Designing a helical minibinder against ribosome-binding factor A

Our target was bacterial ribosome-binding factor A: MALHSRILRINEELRIALAEIIMTEVKDPRVTERMVTVNRVAVSKDLHHARVFVSVLGTDEECAAAVAGLNHSRGFIKHLLGQRVVLKYLPDLRFEFDPSVRESAHILELLRRIEKNREISSTQ

The starting binder had two helices and 65 residues: SRIEAALRQIERAERLLEALKAEFRRAPNDPEVRRELERAIPSVEEVISGLEIAYRILERRRRRQ

A model of the two together, with the target as the first chain:
């Protein structure tokens, strides 16, 4: 489907450009003092909004501050994005923390706890 | 350095991915467990891909500096 393929290409193009802009152009210390990675971009079907999922190396407070700094800078980031990509519409950006690592580690812990409890029961 | 930190985070995320894949290869019968592993694996792959992009950007900046 042509729109679906276009959205996927836009998502990837934005992901690469945003990673570059965040790492090289954003000056907010809440952002520059952290390693921020862009994991996924989800552009809306009308192409006017984008959710940007990021990982930040740090404490919970440092991660929240970095995400707040990115959202505070979203107008500046959007302006720079317009200099780097050729799109009919530049989406409004919303930066969100990516919970995938925490959620995945939790799944593994639960599975291992279940297996350990089964082993303990079988030896009693 | 930030490059060393990026490499450490890639290694940690790769270990997480391998643990998830190992649990998936055990072929758990519980469909909820299978769905959670199927969801988690590509999400962690996206995290690794994001870290790799960050690593390449940091390396390019070092070369210019």
């Amino acid at each position: 489907m042509a729109l679906h393929s276009r959205i996927l290409r836009i998502n990837e193009e934005l992901r690469i450009a945003l990673a570059e802009i965040i790492m090289t152009e954003v000056k907010d210390p809440r952002v520059t003092e952290r390693m921020v990675t862009v994991n996924r971009v989800a552009v809306s079907k009308d192409l006017h909004h984008a959710r940007v999922f990021v990982s930040v190396l740090g404490t919970d407070e440092e991660c929240a501050a970095a995400v707040a700094g990115l959202n505070h800078s979203r107008g500046f980031i959007k302006h720079l994005l317009g200099q780097r990509v050729v799109l009919k519409y530049l989406p409004d950006l919303r930066f969100e923390f990516d919970p995938s690592v925490r959620e995945s580690a939790h799944i593994l812990e639960l599975l291992r706890r279940i297996e350990k409890n089964r082993e303990i029961s079988s030896t009693q | 350095s930030r490059i060393e930190a990026a490499l450490r985070q890639i290694e940690r995320a790769e270990r997480l991915l391998e643990a998830l894949k190992a649990e998936f290869r055990r072929a758990p019968n519980d469909p909820e467990v299978r769905r959670e592993l199927e969801r988690a694996i590509p999400s962690v792959e996206e995290v690794i891909s994001g870290l790799e992009i960050a690593y390449r950007i940091l390396e390019r900046r070092r070369r210019r500096q």

The site had three parts on the target: a helical stretch from Glu12 to Thr24, a strand from Val36 to Arg40 with nearby loops, and a helix from Ser100 to Glu115. Every structure and outcome here came from computation, with no binding measured. Each candidate added mutations to the best binder so far, which we will call the template.

1. We began with Val47Ala/Ala54Asp, in the binder's second helix. Val47 lay against target Asn39 and Val101, while Ala54 only grazed target Met23 and Thr37. The candidate was a better predicted binder and became the template. Ala47 kept only light contact, but Asp54 settled against both its neighbours and hydrogen-bonded to target Thr37. A carboxylate suits a threonine hydroxyl, so this bond may have helped, although the smaller residue at 47 could also have mattered.

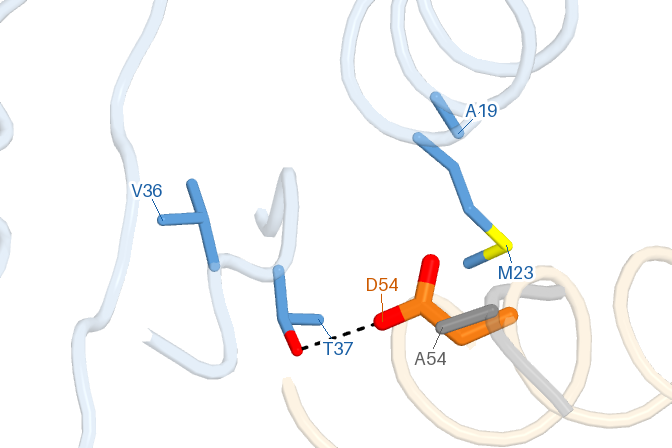
Ala54Asp beside target Met23 and Thr37, with the old side chain gray, the new one orange and target residues blue. Here and below, any dashes link polar atoms that lie close in one sampled model; the text counts only contacts that most of the models share.

2. Leu16Lys/Glu23Asp changed the first helix. Leu16 rested on target Ser104, Ala105 and Leu108, and Glu23 met target Leu111, close to the like charge of Glu115. The result was a far poorer predicted binder. Asp23 still reached Leu111, but Lys16 held only Ser104. Placing a charge on a largely nonpolar patch was the likelier problem.

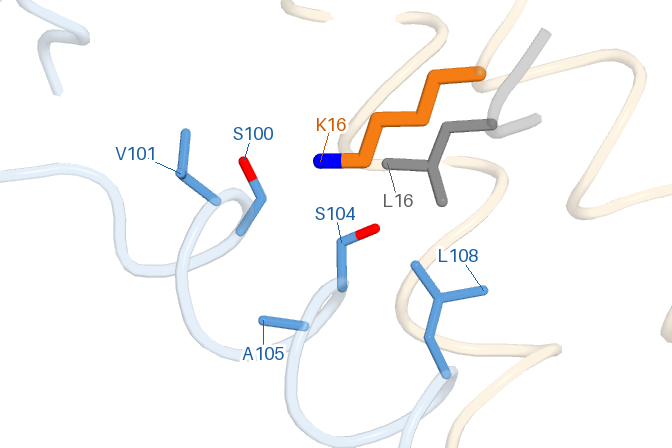
Leu16Lys near target Ser104, Ala105 and Leu108.

3. Ala13His/Ala19Gly also lay in the first helix, where Ala13 had no stable contact and Ala19 touched target Leu108. This gave a better predicted binder, and both mutations joined the template. His13 reached target Val101, Gly19 merely brushed target Leu108 and Arg112, and binder Glu36 gained contact with target Ile107. The histidine ring plausibly covered exposed nonpolar surface, though neither mutation was tried alone.

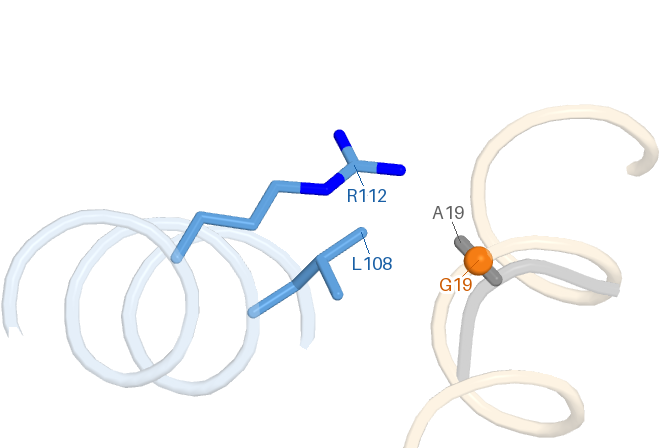
Ala19Gly opposite target Leu108 and Arg112.

4. Ser49Gln/Ile57Arg replaced a serine hydrogen-bonded to target Arg15 and an isoleucine lying across target Ala19, Glu20 and Met23. The candidate came out a much poorer predicted binder. Gln49 found no lasting partner, Arg57 kept only Met23, and binder Glu46 lost its salt bridge to target Arg40. Losing either the serine's bond or the isoleucine's nonpolar fit could have been responsible.

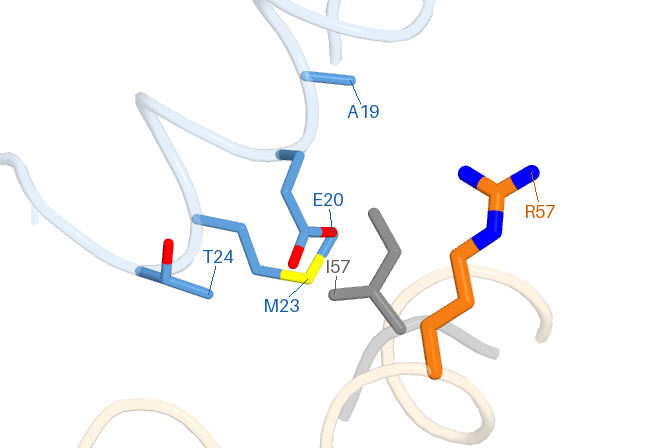
Ile57Arg with target Ala19, Glu20, Met23 and Thr24.

5. Next came Ser43Asn/Ile53Leu. Ser43 skimmed target Ser100, and Ile53 sat loosely over target Glu12, Arg15, Ile16 and Ala19. As a predicted binder it was about equal to the template, which stayed. Asn43 met Ser100 more fully, and Leu53 closed onto Arg15, Ile16 and Ala19, so closer contact did not guarantee a gain.

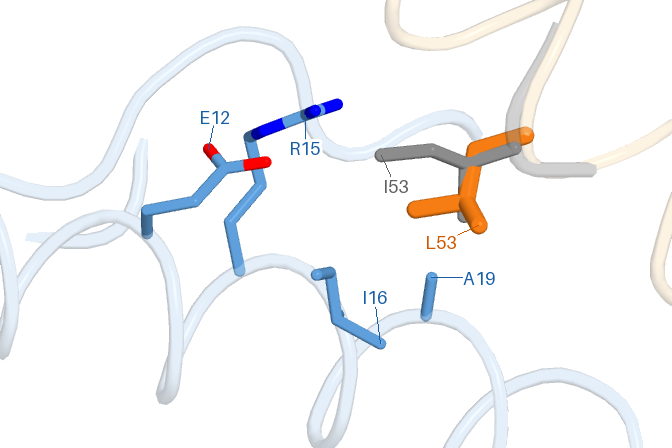
Ile53Leu over target Glu12, Arg15, Ile16 and Ala19.

6. In Glu14Lys/Arg26Lys, the original Glu14 had no consistent target contact, and Arg26 only just reached target Glu115. Predicted binding was essentially unchanged. Lys14 remained unengaged, while Lys26 formed a salt bridge with Glu115. Such a pair at the rim probably added little because water competes for both charges.

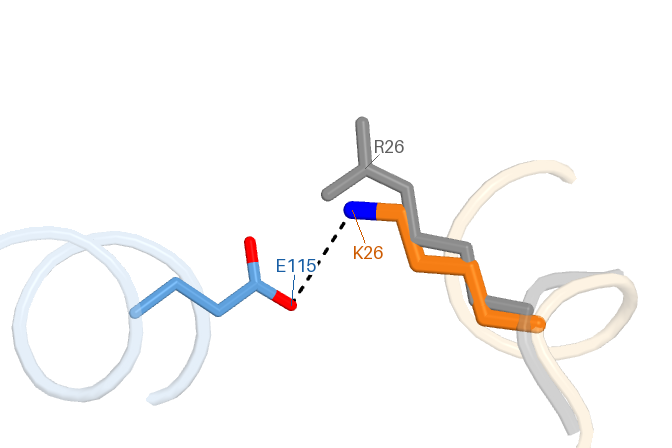
Arg26Lys beside target Glu115.

7. Leu16Lys/Glu36Phe altered the leucine on target Ser104, Ala105 and Leu108, together with the glutamate on target Ile107. It was a poorer predicted binder. Phe36 touched both Ser104 and Ile107, but Lys16 hardly engaged the helix, and binder Leu37 and Ala40 lost their contacts. A second loss with Lys16 suggested that this position needed a nonpolar side chain.

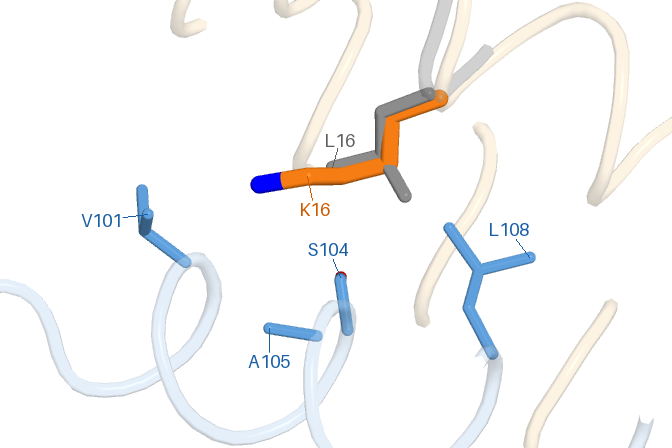
Leu16Lys facing target Val101, Ser104, Ala105 and Leu108.

8. Glu23Gln/Ile53Leu involved the glutamate against target Leu111 and the isoleucine lightly touching the target helix around Ile16. This was neither a better nor a poorer predicted binder. Gln23 kept Leu111 and hydrogen-bonded to target Glu115, and Leu53 again fitted more closely. The negative charge at 23 thus appeared dispensable.

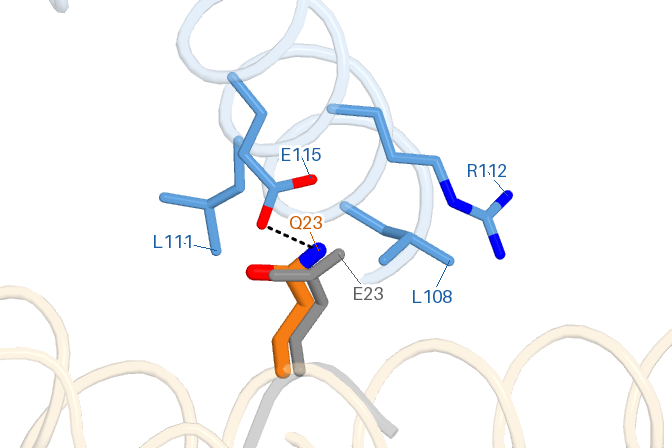
Glu23Gln near target Leu111 and Glu115.

9. Val44Ala/Ala47Pro changed two light contacts, Val44 with target Ser104 and Ala47 with target Thr37, Asn39 and Val101. A far poorer predicted binder resulted. Pro47 pressed on Asn39, Ala44 had no steady partner, and binder His13, Leu16 and Val33 each lost contact with part of the target. Proline lacks the backbone hydrogen that a helix uses for bonding, so distortion may have spread through the interface.

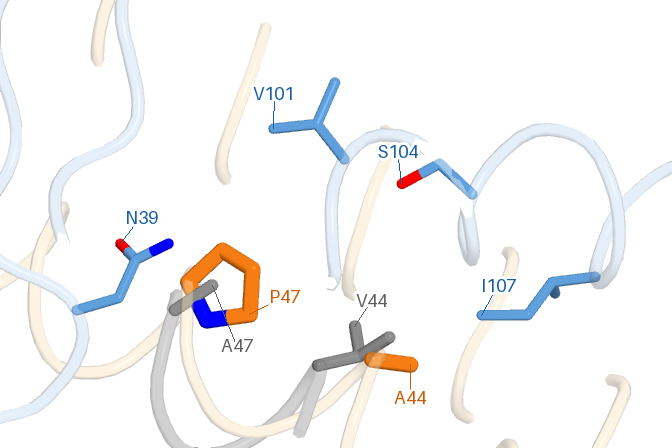
Ala47Pro and Val44Ala among target Asn39, Val101, Ser104 and Ile107.

10. Ser43Asp/Glu46Arg replaced the serine grazing target Ser100 and the glutamate salt-bridged to target Arg40. The candidate was a comparable predicted binder, and we kept the template. Asp43 leaned on Ser100, and Arg46 still lay against Arg40 despite their like charges. The salt bridge seemed inessential, unless Asp43 compensated for it.

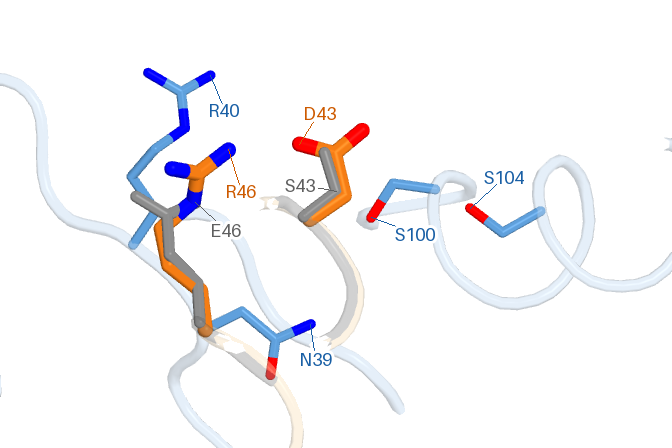
Glu46Arg and Ser43Asp near target Asn39, Arg40, Ser100 and Ser104.

11. With Ser49Phe/Gly50Tyr we changed the serine bonded to target Arg15 and the glycine just touching target Arg15, Thr37 and Val38. This made a much poorer predicted binder. The complex could not be modelled with confidence, leaving no new contacts to interpret. Possibly the aromatic rings had no room where the helix approached the strand.

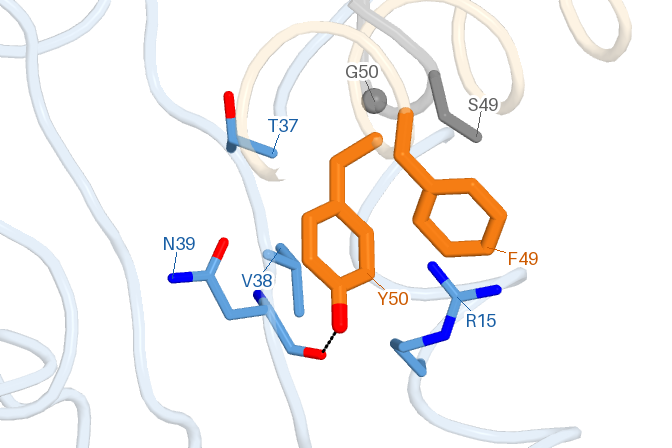
Gly50Tyr and Ser49Phe by target Arg15, Thr37, Val38 and Asn39.

12. Glu46Gly/Asp54Asn concerned the partner of target Arg40 and the aspartate on target Met23 and Thr37. The pair yielded a poorer predicted binder. Gly46 no longer reached Arg40. Asn54 kept Met23 and the bond to Thr37, and added one to the backbone of target Val36, but fitted less closely against Thr37. Glycine's weak helix preference or the lost charge at 54 might explain the decline.

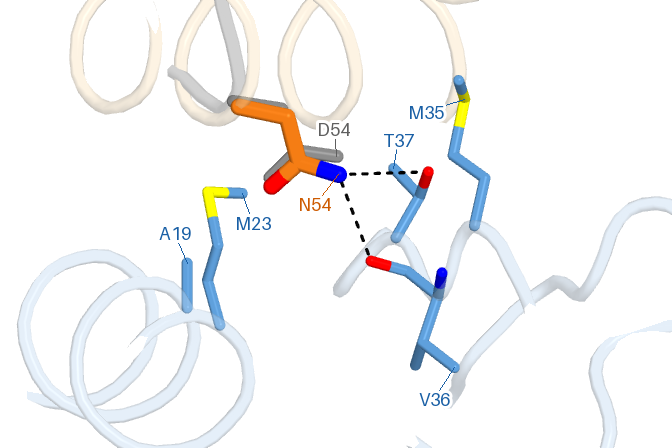
Asp54Asn beside target Met23, Val36 and Thr37.

13. Ala47Leu/Gly50Ala acted on two residues that lightly touched the target strand around Thr37, with Ala47 also near target Val101. The outcome was a far poorer predicted binder. Leu47 sat on Val101 and Ala50 still only grazed the strand, while binder Glu46 lost its salt bridge. The added bulk may have held the helix away from the strand.

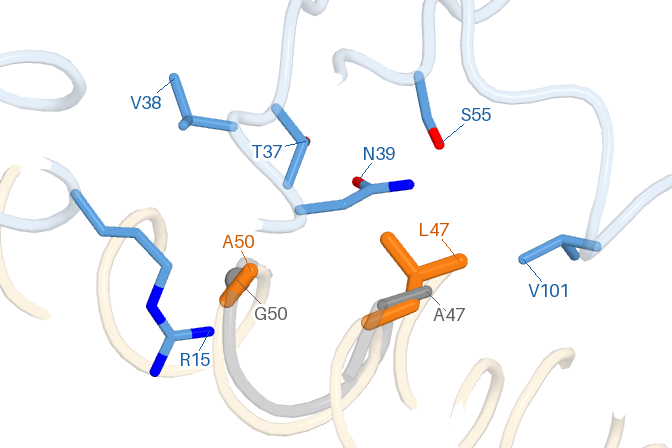
Ala47Leu and Gly50Ala near target Thr37, Val38, Asn39 and Val101.

14. Before Leu20Ile/Ile53Phe, Leu20 brushed target Ser104 and Leu108, and Ile53 loosely faced the target helix from Glu12 to Ala19. The candidate was a much poorer predicted binder. No reliable binding arrangement emerged. Since leucine had been tolerated at 53, the ring may have been too large, though branching at 20 could equally have disturbed the binder.

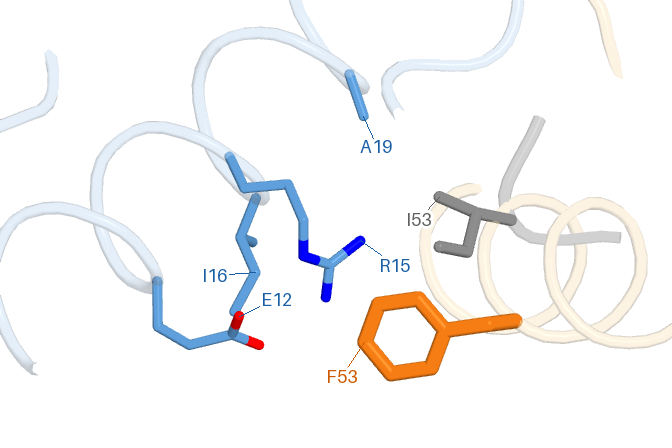
Ile53Phe opposite target Glu12, Arg15, Ile16 and Ala19.

15. Val33Leu/Arg61Met changed the residues resting on target Leu111 and Thr24, respectively. Here we had a predicted binder roughly level with the template. Both new side chains kept those partners, suggesting that these outer positions accepted some variation and that the charge at 61 was unnecessary.

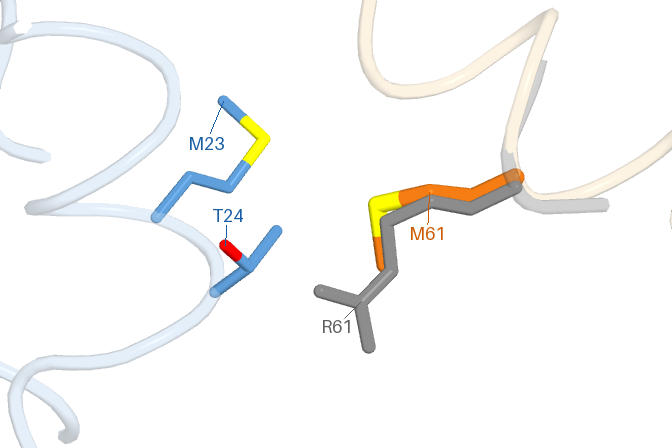
Arg61Met next to target Met23 and Thr24.

16. Leu16Phe/Gly50Ser returned to the leucine on target Ser104, Ala105 and Leu108, and the glycine beside target Arg15, Thr37 and Val38. It proved a far poorer predicted binder. Its position on the target was too uncertain to assign contacts. Crowding at either site was possible, and every replacement of Gly50 had accompanied a large loss.

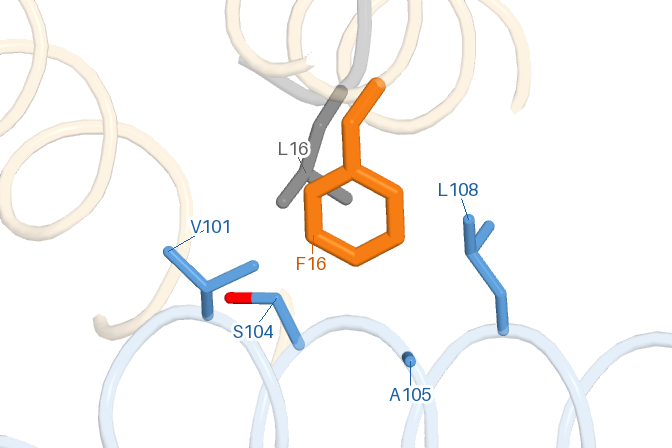
Leu16Phe by target Val101, Ser104, Ala105 and Leu108.

17. Gly19Asn/Ala47Arg replaced the glycine skimming target Leu108 and Arg112, and the alanine near target Thr37, Asn39 and Val101. We obtained a much poorer predicted binder. The binder shifted, with Asn19 on target Leu111 and Arg47 touching target Ser100 and hydrogen-bonding to Ser104. Binder Gln9, His13 and Leu16 all gave up contacts, so the larger side chains probably found partners at the expense of the overall fit.

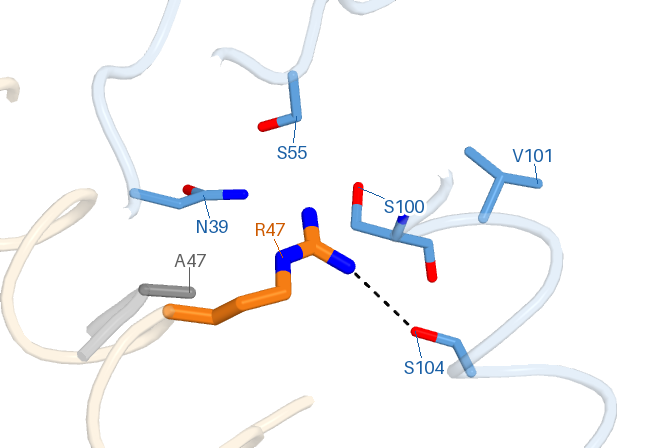
Ala47Arg among target Asn39, Ser100, Val101 and Ser104.

18. Leu20Phe/Asp54Asn changed the leucine lightly touching target Ser104 and Leu108, and the aspartate bonded to target Thr37. This was a poorer predicted binder. Phe20 engaged both its neighbours, but binder Leu16 and Ala40 lost Ser104, and Asn54 repeated its earlier bonds. The ring may have displaced other contacts, although two declines with Asn54 also pointed toward aspartate.

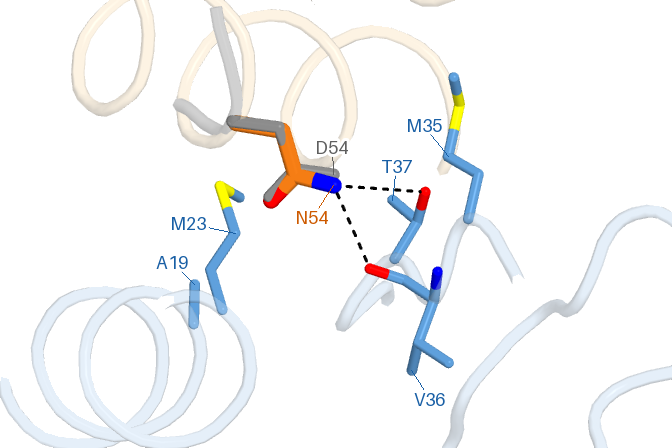
Asp54Asn with target Ala19, Met23, Met35, Val36 and Thr37.

The best design was therefore the third candidate, carrying Ala13His/Ala19Gly/Val47Ala/Ala54Asp. It was a better predicted binder than the start, with a confidently modelled interface. Its sequence was: SRIEAALRQIERHERLLEGLKAEFRRAPNDPEVRRELERAIPSVEEAISGLEIDYRILERRRRRQ

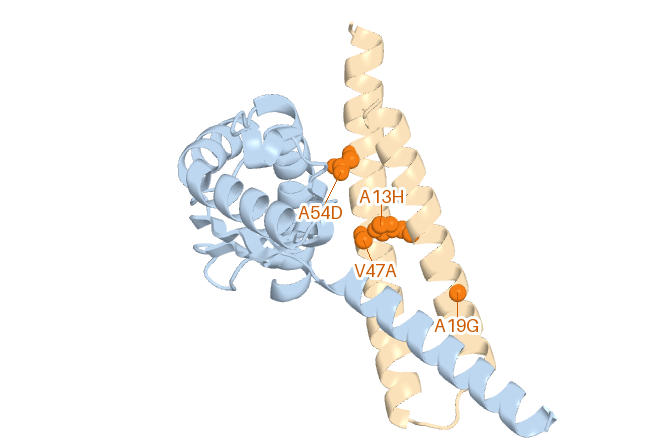
The final complex, with the target pale blue, the binder pale orange and side chains differing from the start as orange spheres.

So what did this target want? Because mutations came in pairs, each preference remained an inference. Along the target's Ser100 to Glu115 helix, the predictions favored leucine at binder position 16, with His13 covering target Val101, a small residue at 19 and leucine kept at 20. Against the strand, they favored Ala47 and Gly50 for a close approach, with Asp54 bonding to target Thr37. On the remaining helix, they favored Ser49 for target Arg15, isoleucine or leucine at binder position 53, and nonpolar Ile57 across target Ala19 and Met23.

Binder positions 23, 26, 33, 43 and 61 tolerated some change, and new polar bonds at the rim brought no clear predicted gain. The predictions argued against lysine at 16, arginine at 57, aromatic rings at 16, 20, 49 or 53, proline or bulk at 47, and any side chain at 50.